Fitting a nanobody to the helix and strand surface of the protease Prp

This site asks a binder to handle nonpolar side chains, charges of both signs and backbone polar groups within one patch. It lies on the ribosomal processing cysteine protease Prp from Eubacteriales, where a helix runs through a loop into a strand. All structures and effects on binding here are computed estimates, untested by experiment.

Target sequence: MIRVKVYKSNEGKIQGFKCFGHAGYAYAGEDIVCAAVSMLVINTINSIEKFLPEEHFTVKTDEESGLIDFKFSNDPSEKAELLLNSMVLGLQTVEKNYESKYVKLEF

Starting nanobody (VHH) sequence: QVQLQESGGGLVQPGGSLRLSCAASGFSVSKNPMRWYRQAPGEEREFVAFIGVLFGTLNYADSVKGRFTISRDNGKNTLYLQMNSLKPEDTAVYFCVAADDDAPISWGQGTQVTVSS

Structure prediction before any mutation:
């Protein structure tokens, strides 16, 4: 199971996320879900790096656990917030389509 | 504790080149996104260049594209900025910038670049 913790400020503004749990299991459907989640996460981080070079963030990874821990260092710009909210929308769609069996979002 | 030390600035004629260095300690240049900024007198700090961590993404301010190159040497834990075809408008104090965990954004002391005929 892939778990995604969404970090939010007291005002409800998205501040980052932590993705944990890695696919590569022989379970039916898990490889497709892992690919979808990975592409959403990777594309979002890539988009921030490529389009928003002034957004300061930290990212920690651990290949063994499948950890990606992304945090904005300051309050994110509206564009950075939109990119993360777009990623969350995509992840919620995957979670719903698979009845939370393979991906679970926590806020 | 993150410490960043810029060097390599100086006085150079228009069309000349300089290579800036940023030595880091308490922090891994290879595992974190890194940036160069600059600040001319009386101006706000301005983004110059970015090097990413996951995919090696490079990004430059429009004013320096094709003239400046950001790079790093992981063995020396050092960030570089190669500046070619320098112009008077490149005159500024240049800073390297890093973030680490939940710590505040860290800035170096800066190194002066002066482009003058």

Residues are numbered sequentially along each chain, without an antibody numbering scheme. At the start, the binder's CDR2 lies against the target helix, CDR1 and the framework meet the loop and the beginning of the strand, and CDR3 reaches the target's His56, Lys60 and Ser73.

With arginine in place of Phe50 and isoleucine in place of Asn59, both in CDR2, the binder is predicted to be far poorer than the starting design. In that design, Phe50 rests on the target's Glu49 and Pro53, while Asn59 touches Pro53 and hydrogen bonds to the backbone of Lys50. The variant has no reliable modeled pose. Losing either the ring or the amide could be responsible.

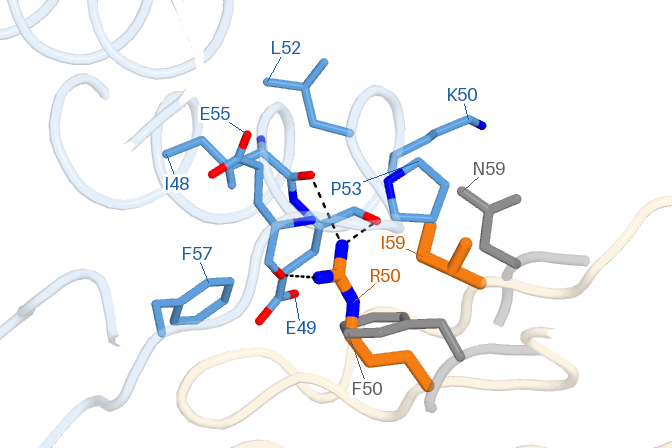
Arginine replaces Phe50 and isoleucine replaces Asn59 near the target's Glu49, Lys50 and Pro53, with old side chains gray, new ones orange and target residues blue. The close-ups each come from a single predicted structure, whose polar contacts are dashed; some don't hold up in repeat predictions, and the text doesn't count them.

Putting asparagine in place of Val53 in CDR2 and glutamate in place of Asp101 in CDR3 improves the predicted grip. Valine only grazes the target's Glu49 and Val59, whereas asparagine hydrogen bonds to the Val59 backbone. The longer glutamate keeps the salt bridge to the target's Lys60 and adds one to Lys71, though it also approaches the like charge of Asp69. Either mutation could account for the gain, and both are carried forward.

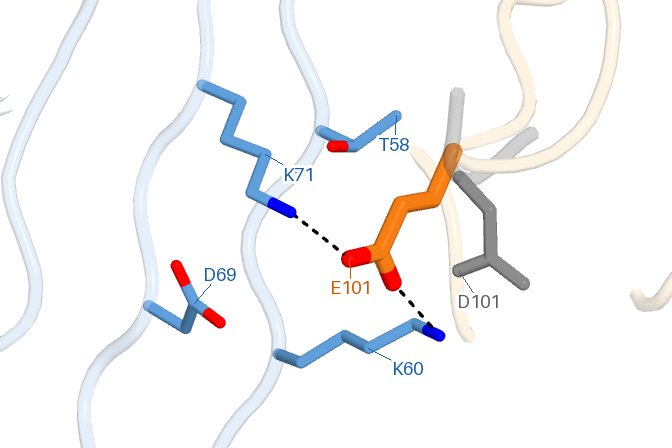
Glutamate replaces Asp101 beside the target's Lys60, Asp69 and Lys71.

With threonine in place of Lys31 and histidine in place of Pro33, both in CDR1, the binder likely ranks far below the best design so far. Lys31 has little contact with the target, but Pro33 sits against its Phe57. No convincing pose emerges. Histidine may be too bulky or polar for that spot, although the threonine could contribute.

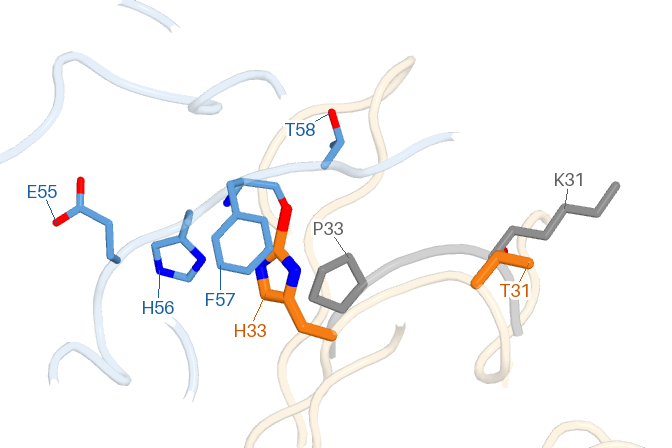
Threonine replaces Lys31 and histidine replaces Pro33 near the target's His56, Phe57 and Thr58.

The variant with glutamate in place of Leu58 in CDR2 and histidine in place of Ile105 in CDR3 is expected to bind far worse. Position 58 loses its backbone hydrogen bond to the target's Lys50. Where isoleucine lay against the target's His56 and Ser73, histidine hydrogen bonds to His56 and Asn74, and the binder's Thr57 gains a bond to the target's Asn46. However, the binder's Arg35 loses its hydrogen bond to His56, and Val97 no longer leans on that ring. The new bonds apparently fail to repay those losses.

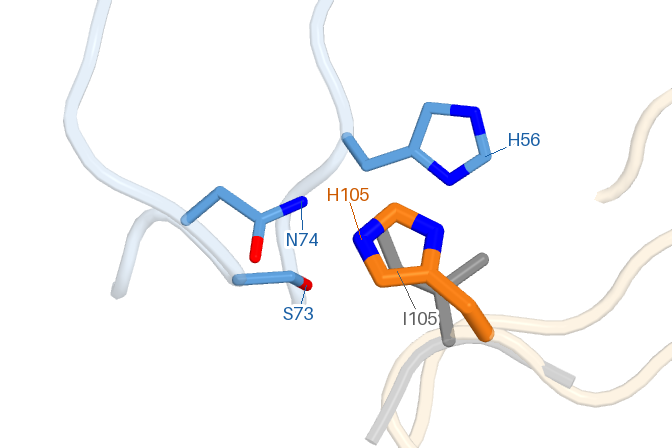
Histidine replaces Ile105 beside the target's His56, Ser73 and Asn74.

Predicted binding with tyrosine in place of Thr57 in CDR2 worsens sharply. Threonine hydrogen bonds to the target's Glu49 and nestles against Glu49 and Lys50, and without it the model finds no dependable pose. Tyrosine also has a hydroxyl, but carries it at the end of a large ring that probably cannot fit so close to the helix.

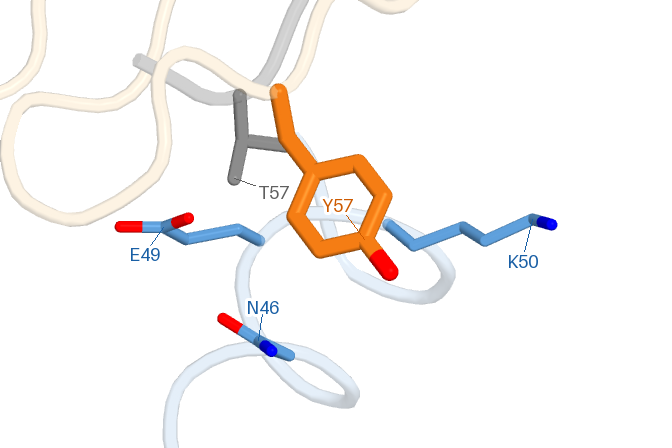
Tyrosine replaces Thr57 near the target's Asn46, Glu49 and Lys50.

Against the best design so far, tyrosine in place of Phe55 in CDR2 and glycine in place of Asp100 in CDR3 are predicted to make a poorer binder. Either ring covers the target's Ile42, Ile45 and Asn46, and position 100 only brushes Thr58 before and after. The binder's Glu101, however, loses its salt bridge to the target's Lys71 and moves away from Asp69. Glycine may loosen CDR3, or the added hydroxyl may suit the isoleucines poorly.

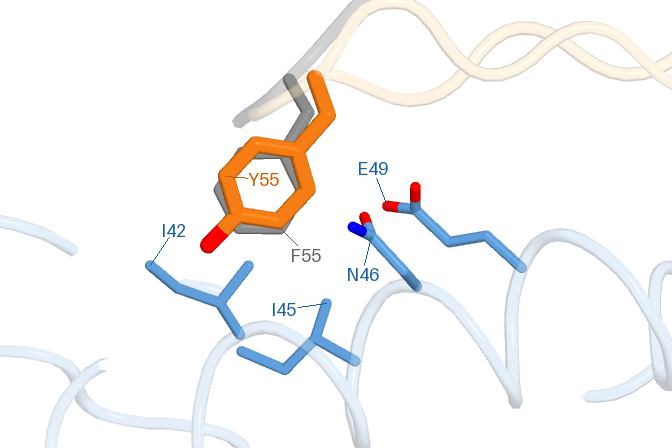
Tyrosine replaces Phe55 against the target's Ile42, Ile45 and Asn46.

Putting threonine in place of Ile105 greatly loosens the modeled grip. The smaller, more polar residue merely skims the target's His56, Ser73 and Asn74, and the binder's Arg35 again loses its hydrogen bond to His56. Since both replacements at 105 coincide with that loss, isoleucine may help hold the target's histidine where arginine can reach it.

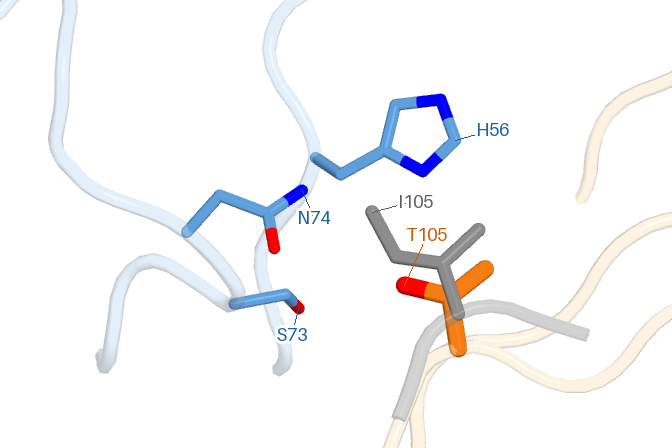
Threonine replaces Ile105 near the target's His56, Ser73 and Asn74.

With asparagine in place of Phe55 and asparagine in place of Pro104 in CDR3, the binder likely ranks below the best design so far. Asn55 hydrogen bonds to the target's Asn46 but leaves Ile42 and Ile45 uncovered. Position 104 has no lasting target contact in either form, yet the loop's contacts shift: the binder's Ala103 gains packing and a backbone hydrogen bond with the target's Ser73, while Glu101 leaves Lys71 and Asp69. The lost nonpolar cover and the lost salt bridge are both plausible costs.

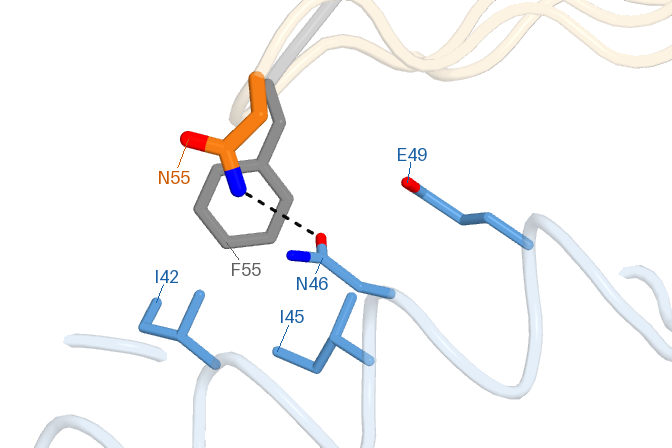
Asparagine replaces Phe55 near the target's Ile42, Ile45 and Asn46.

The variant with methionine in place of Leu54 in CDR2 and asparagine in place of Asp100 is expected to bind worse. Leucine touches the target's Ile45, Val59 and Thr61, and methionine trades Val59 for Ile68. Position 100 remains at the margin of the target's Thr58, while the binder's Val97 loses contact with His56. Branched leucine may fit better between helix and strand, but these modest changes do not settle the cause.

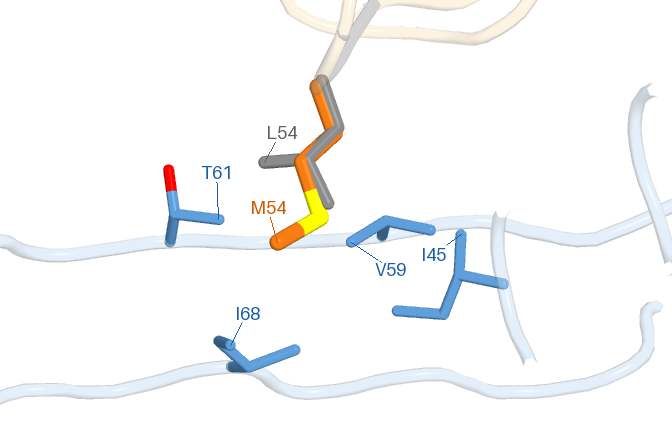
Methionine replaces Leu54 among the target's Ile45, Val59, Thr61 and Ile68.

Predicted binding with glutamate in place of Asn32 in CDR1 and glutamine in place of Thr57 falls steeply. Asn32 hardly meets the target's Thr58, whereas Thr57 is closely engaged with Glu49 and Lys50. The variant yields no trustworthy pose. The result fits a need for a short side chain at 57, though the new charge at 32 may also matter.

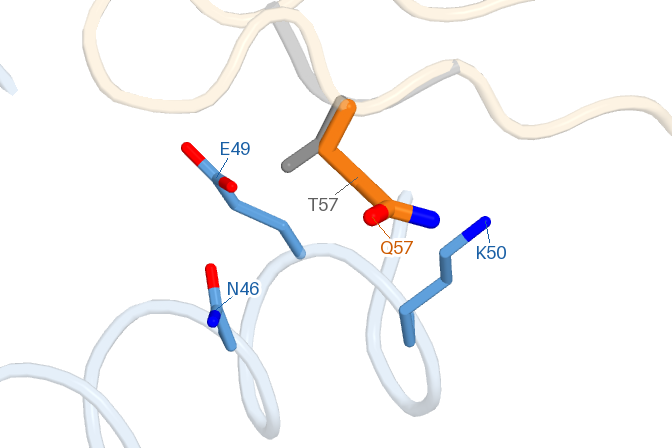
Glutamine replaces Thr57 near the target's Asn46, Glu49 and Lys50, with the variant laid onto the earlier design's pose.

Against the best design so far, tyrosine in place of Asn59 is predicted to make a far poorer binder. Here asparagine hydrogen bonds to the backbone of the target's Glu49 and Lys50 and lies against Pro53. With tyrosine, no pose can be assigned with confidence. Together with the earlier isoleucine variant, this suggests that the end of the helix needs a compact hydrogen bonding group.

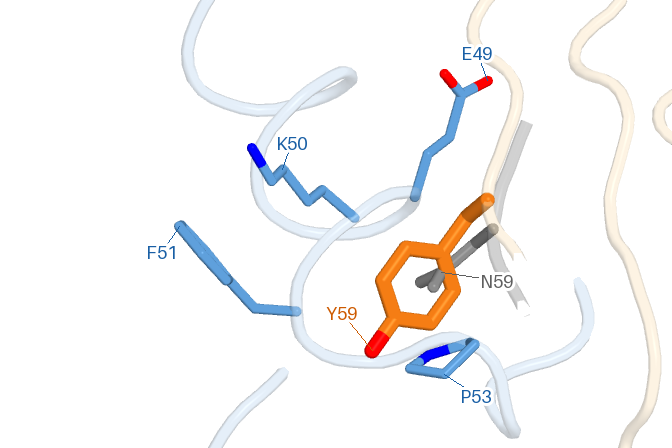
Tyrosine replaces Asn59 near the target's Glu49, Lys50 and Pro53.

Putting tyrosine in place of Arg35 in CDR1 and arginine in place of Thr57 greatly weakens the predicted grip. Arg35 hydrogen bonds to the backbone of the target's Pro53 and Glu55, and both bonds to and rests against His56. Tyrosine is unlikely to reproduce that network, and arginine at 57 is long where threonine fits closely against the helix. The model gives no reliable pose to separate the two effects.

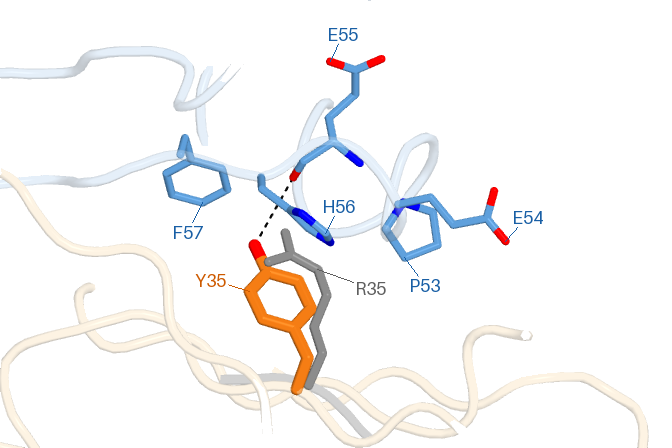
Tyrosine replaces Arg35 beside the target's Pro53, Glu55 and His56.

With threonine in place of Ser28 in CDR1 and leucine in place of Phe55, the binder likely ranks above the best design so far. Neither residue at 28 has a persistent target contact. Leucine keeps contact with the target's Ile42 and Asn46 but gives up Ile45, so the contacts do not explain the gain. A smaller nonpolar side chain may sit more comfortably on the helix, although its effect is not isolated. Both mutations are kept.

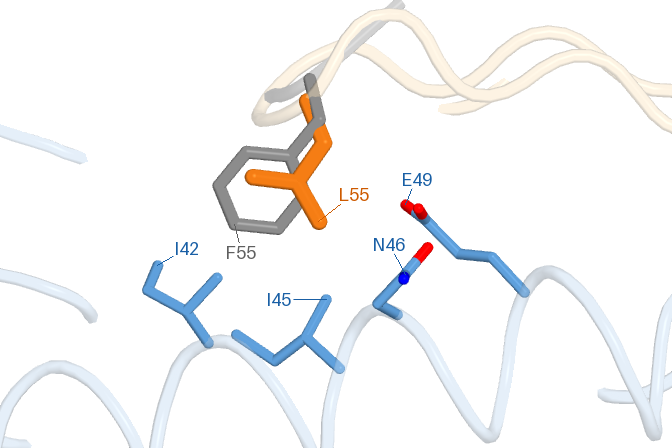
Leucine replaces Phe55 beside the target's Ile42, Ile45 and Asn46.

The variant with leucine in place of Asp100 is expected to bind far better. Leucine, like aspartate, scarcely touches the target's Thr58, but the binder's Asp102 now forms a salt bridge with the target's Lys71. The benefit may therefore be indirect, through the shape of this acidic loop. Removing the charge may not be the whole reason, since glycine and asparagine also remove it and appear in poorer variants, albeit alongside other mutations. Leu100 is carried forward.

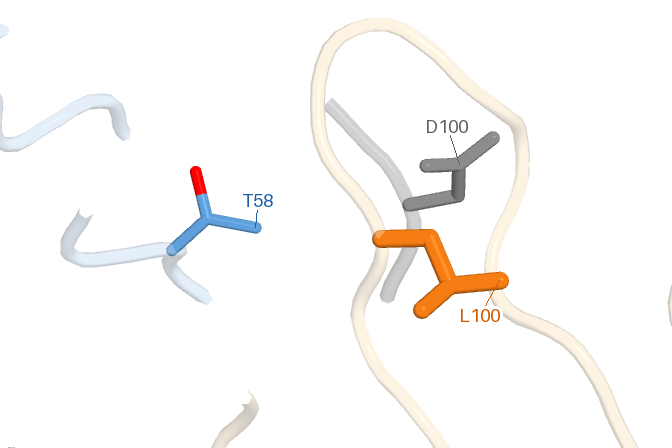
Leucine replaces Asp100 near the target's Thr58.

Predicted binding with tryptophan in place of Phe50 and methionine in place of Leu100 worsens greatly. Phe50 lies against the target's Glu49, while Leu100 sits at the fringe of Thr58, and the variant has no credible pose. The larger ring may crowd the helix, but position 100 has already mattered despite little contact, so methionine cannot be excused.

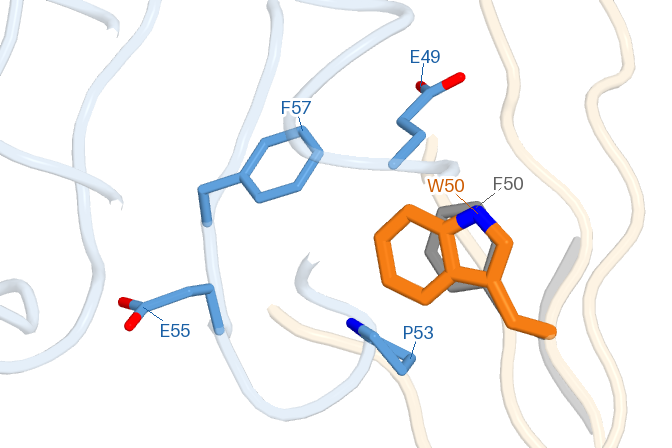
Tryptophan replaces Phe50 near the target's Glu49, Pro53 and Phe57.

Against the best design so far, alanine in place of Leu55 and aspartate in place of Glu101 are predicted to make a poorer binder. Alanine loses the target's Ile42 and only just reaches Asn46, and the binder's Thr57 loses a hydrogen bond it makes to Asn46. Aspartate still pairs with the target's Lys60 and Lys71 while avoiding Asp69, and the binder's Ile105 gains contact with Ser73. The thinner contact with the helix therefore seems the likelier cost.

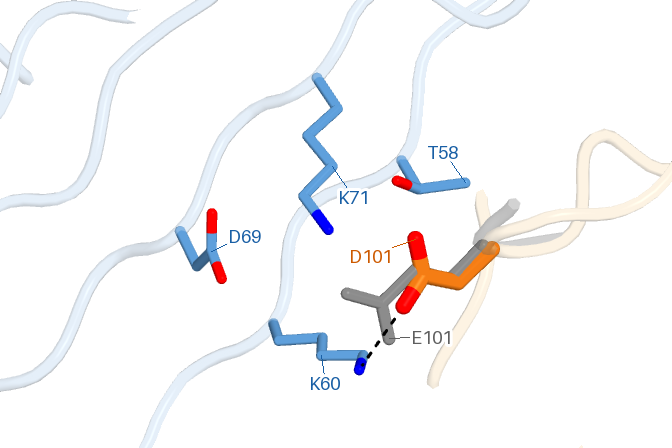
Aspartate replaces Glu101 beside the target's Lys60, Asp69 and Lys71.

Putting glutamate in place of Arg35 greatly loosens the modeled grip. No dependable pose remains without arginine's bonds to the target's Pro53, Glu55 and His56. A carboxylate cannot donate hydrogen bonds to backbone carbonyls, and it brings negative charge toward a target loop that already holds Glu54 and Glu55. As with tyrosine, the loss of arginine's long reach and donor groups is a likely explanation.

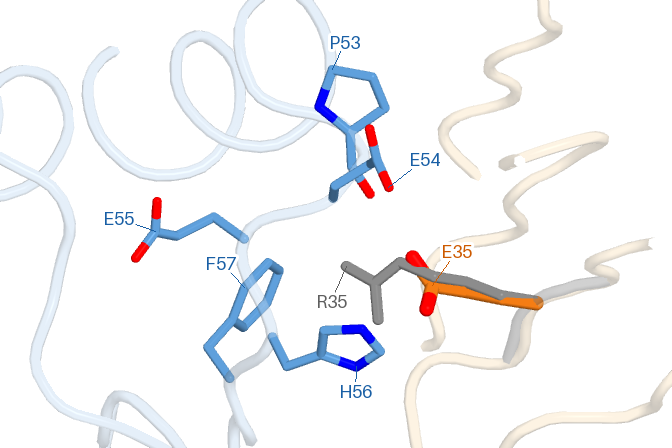
Glutamate replaces Arg35 near the target's Pro53, Glu54, Glu55 and His56, with the variant laid onto the earlier design's pose.

The best design overall carries Thr28, Asn53, Leu55, Leu100 and Glu101. It has a confidently modeled interface and is predicted to bind far better than the starting nanobody.

Final sequence: QVQLQESGGGLVQPGGSLRLSCAASGFTVSKNPMRWYRQAPGEEREFVAFIGNLLGTLNYADSVKGRFTISRDNGKNTLYLQMNSLKPEDTAVYFCVAALEDAPISWGQGTQVTVSS

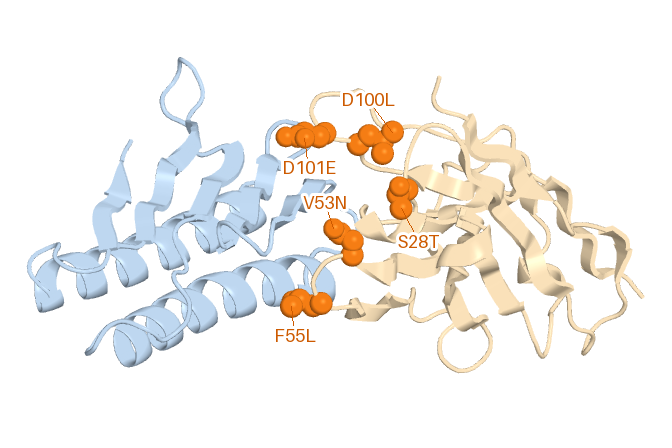
The whole final complex shows the target in pale blue and the binder in pale orange, with side chains that differ from the start as orange spheres.

Along the target helix, the predictions favor a binder with short polar side chains at 57 and 59: threonine bonding to the target's Asn46 and Glu49, and asparagine to the backbone of Glu49 and Lys50. At the target loop, they favor the binder's Arg35 as a hydrogen bond donor, with nonpolar Ile105 against the target's His56. Single mutations support the importance of each of these positions.

With less certainty, because the mutations come in pairs, they favor the binder's Pro33 and Phe50, leucines at 54 and 55 over the target's Ile45 and Ile42, and Asn53 bonding to the backbone of the target's Val59. In CDR3, they favor leucine at 100 followed by acidic side chains that reach the target's Lys60 and Lys71. They argue against bulky residues at binder positions 57 and 59, an acid at 35, a polar residue at 105, and a polar or very small side chain at 55.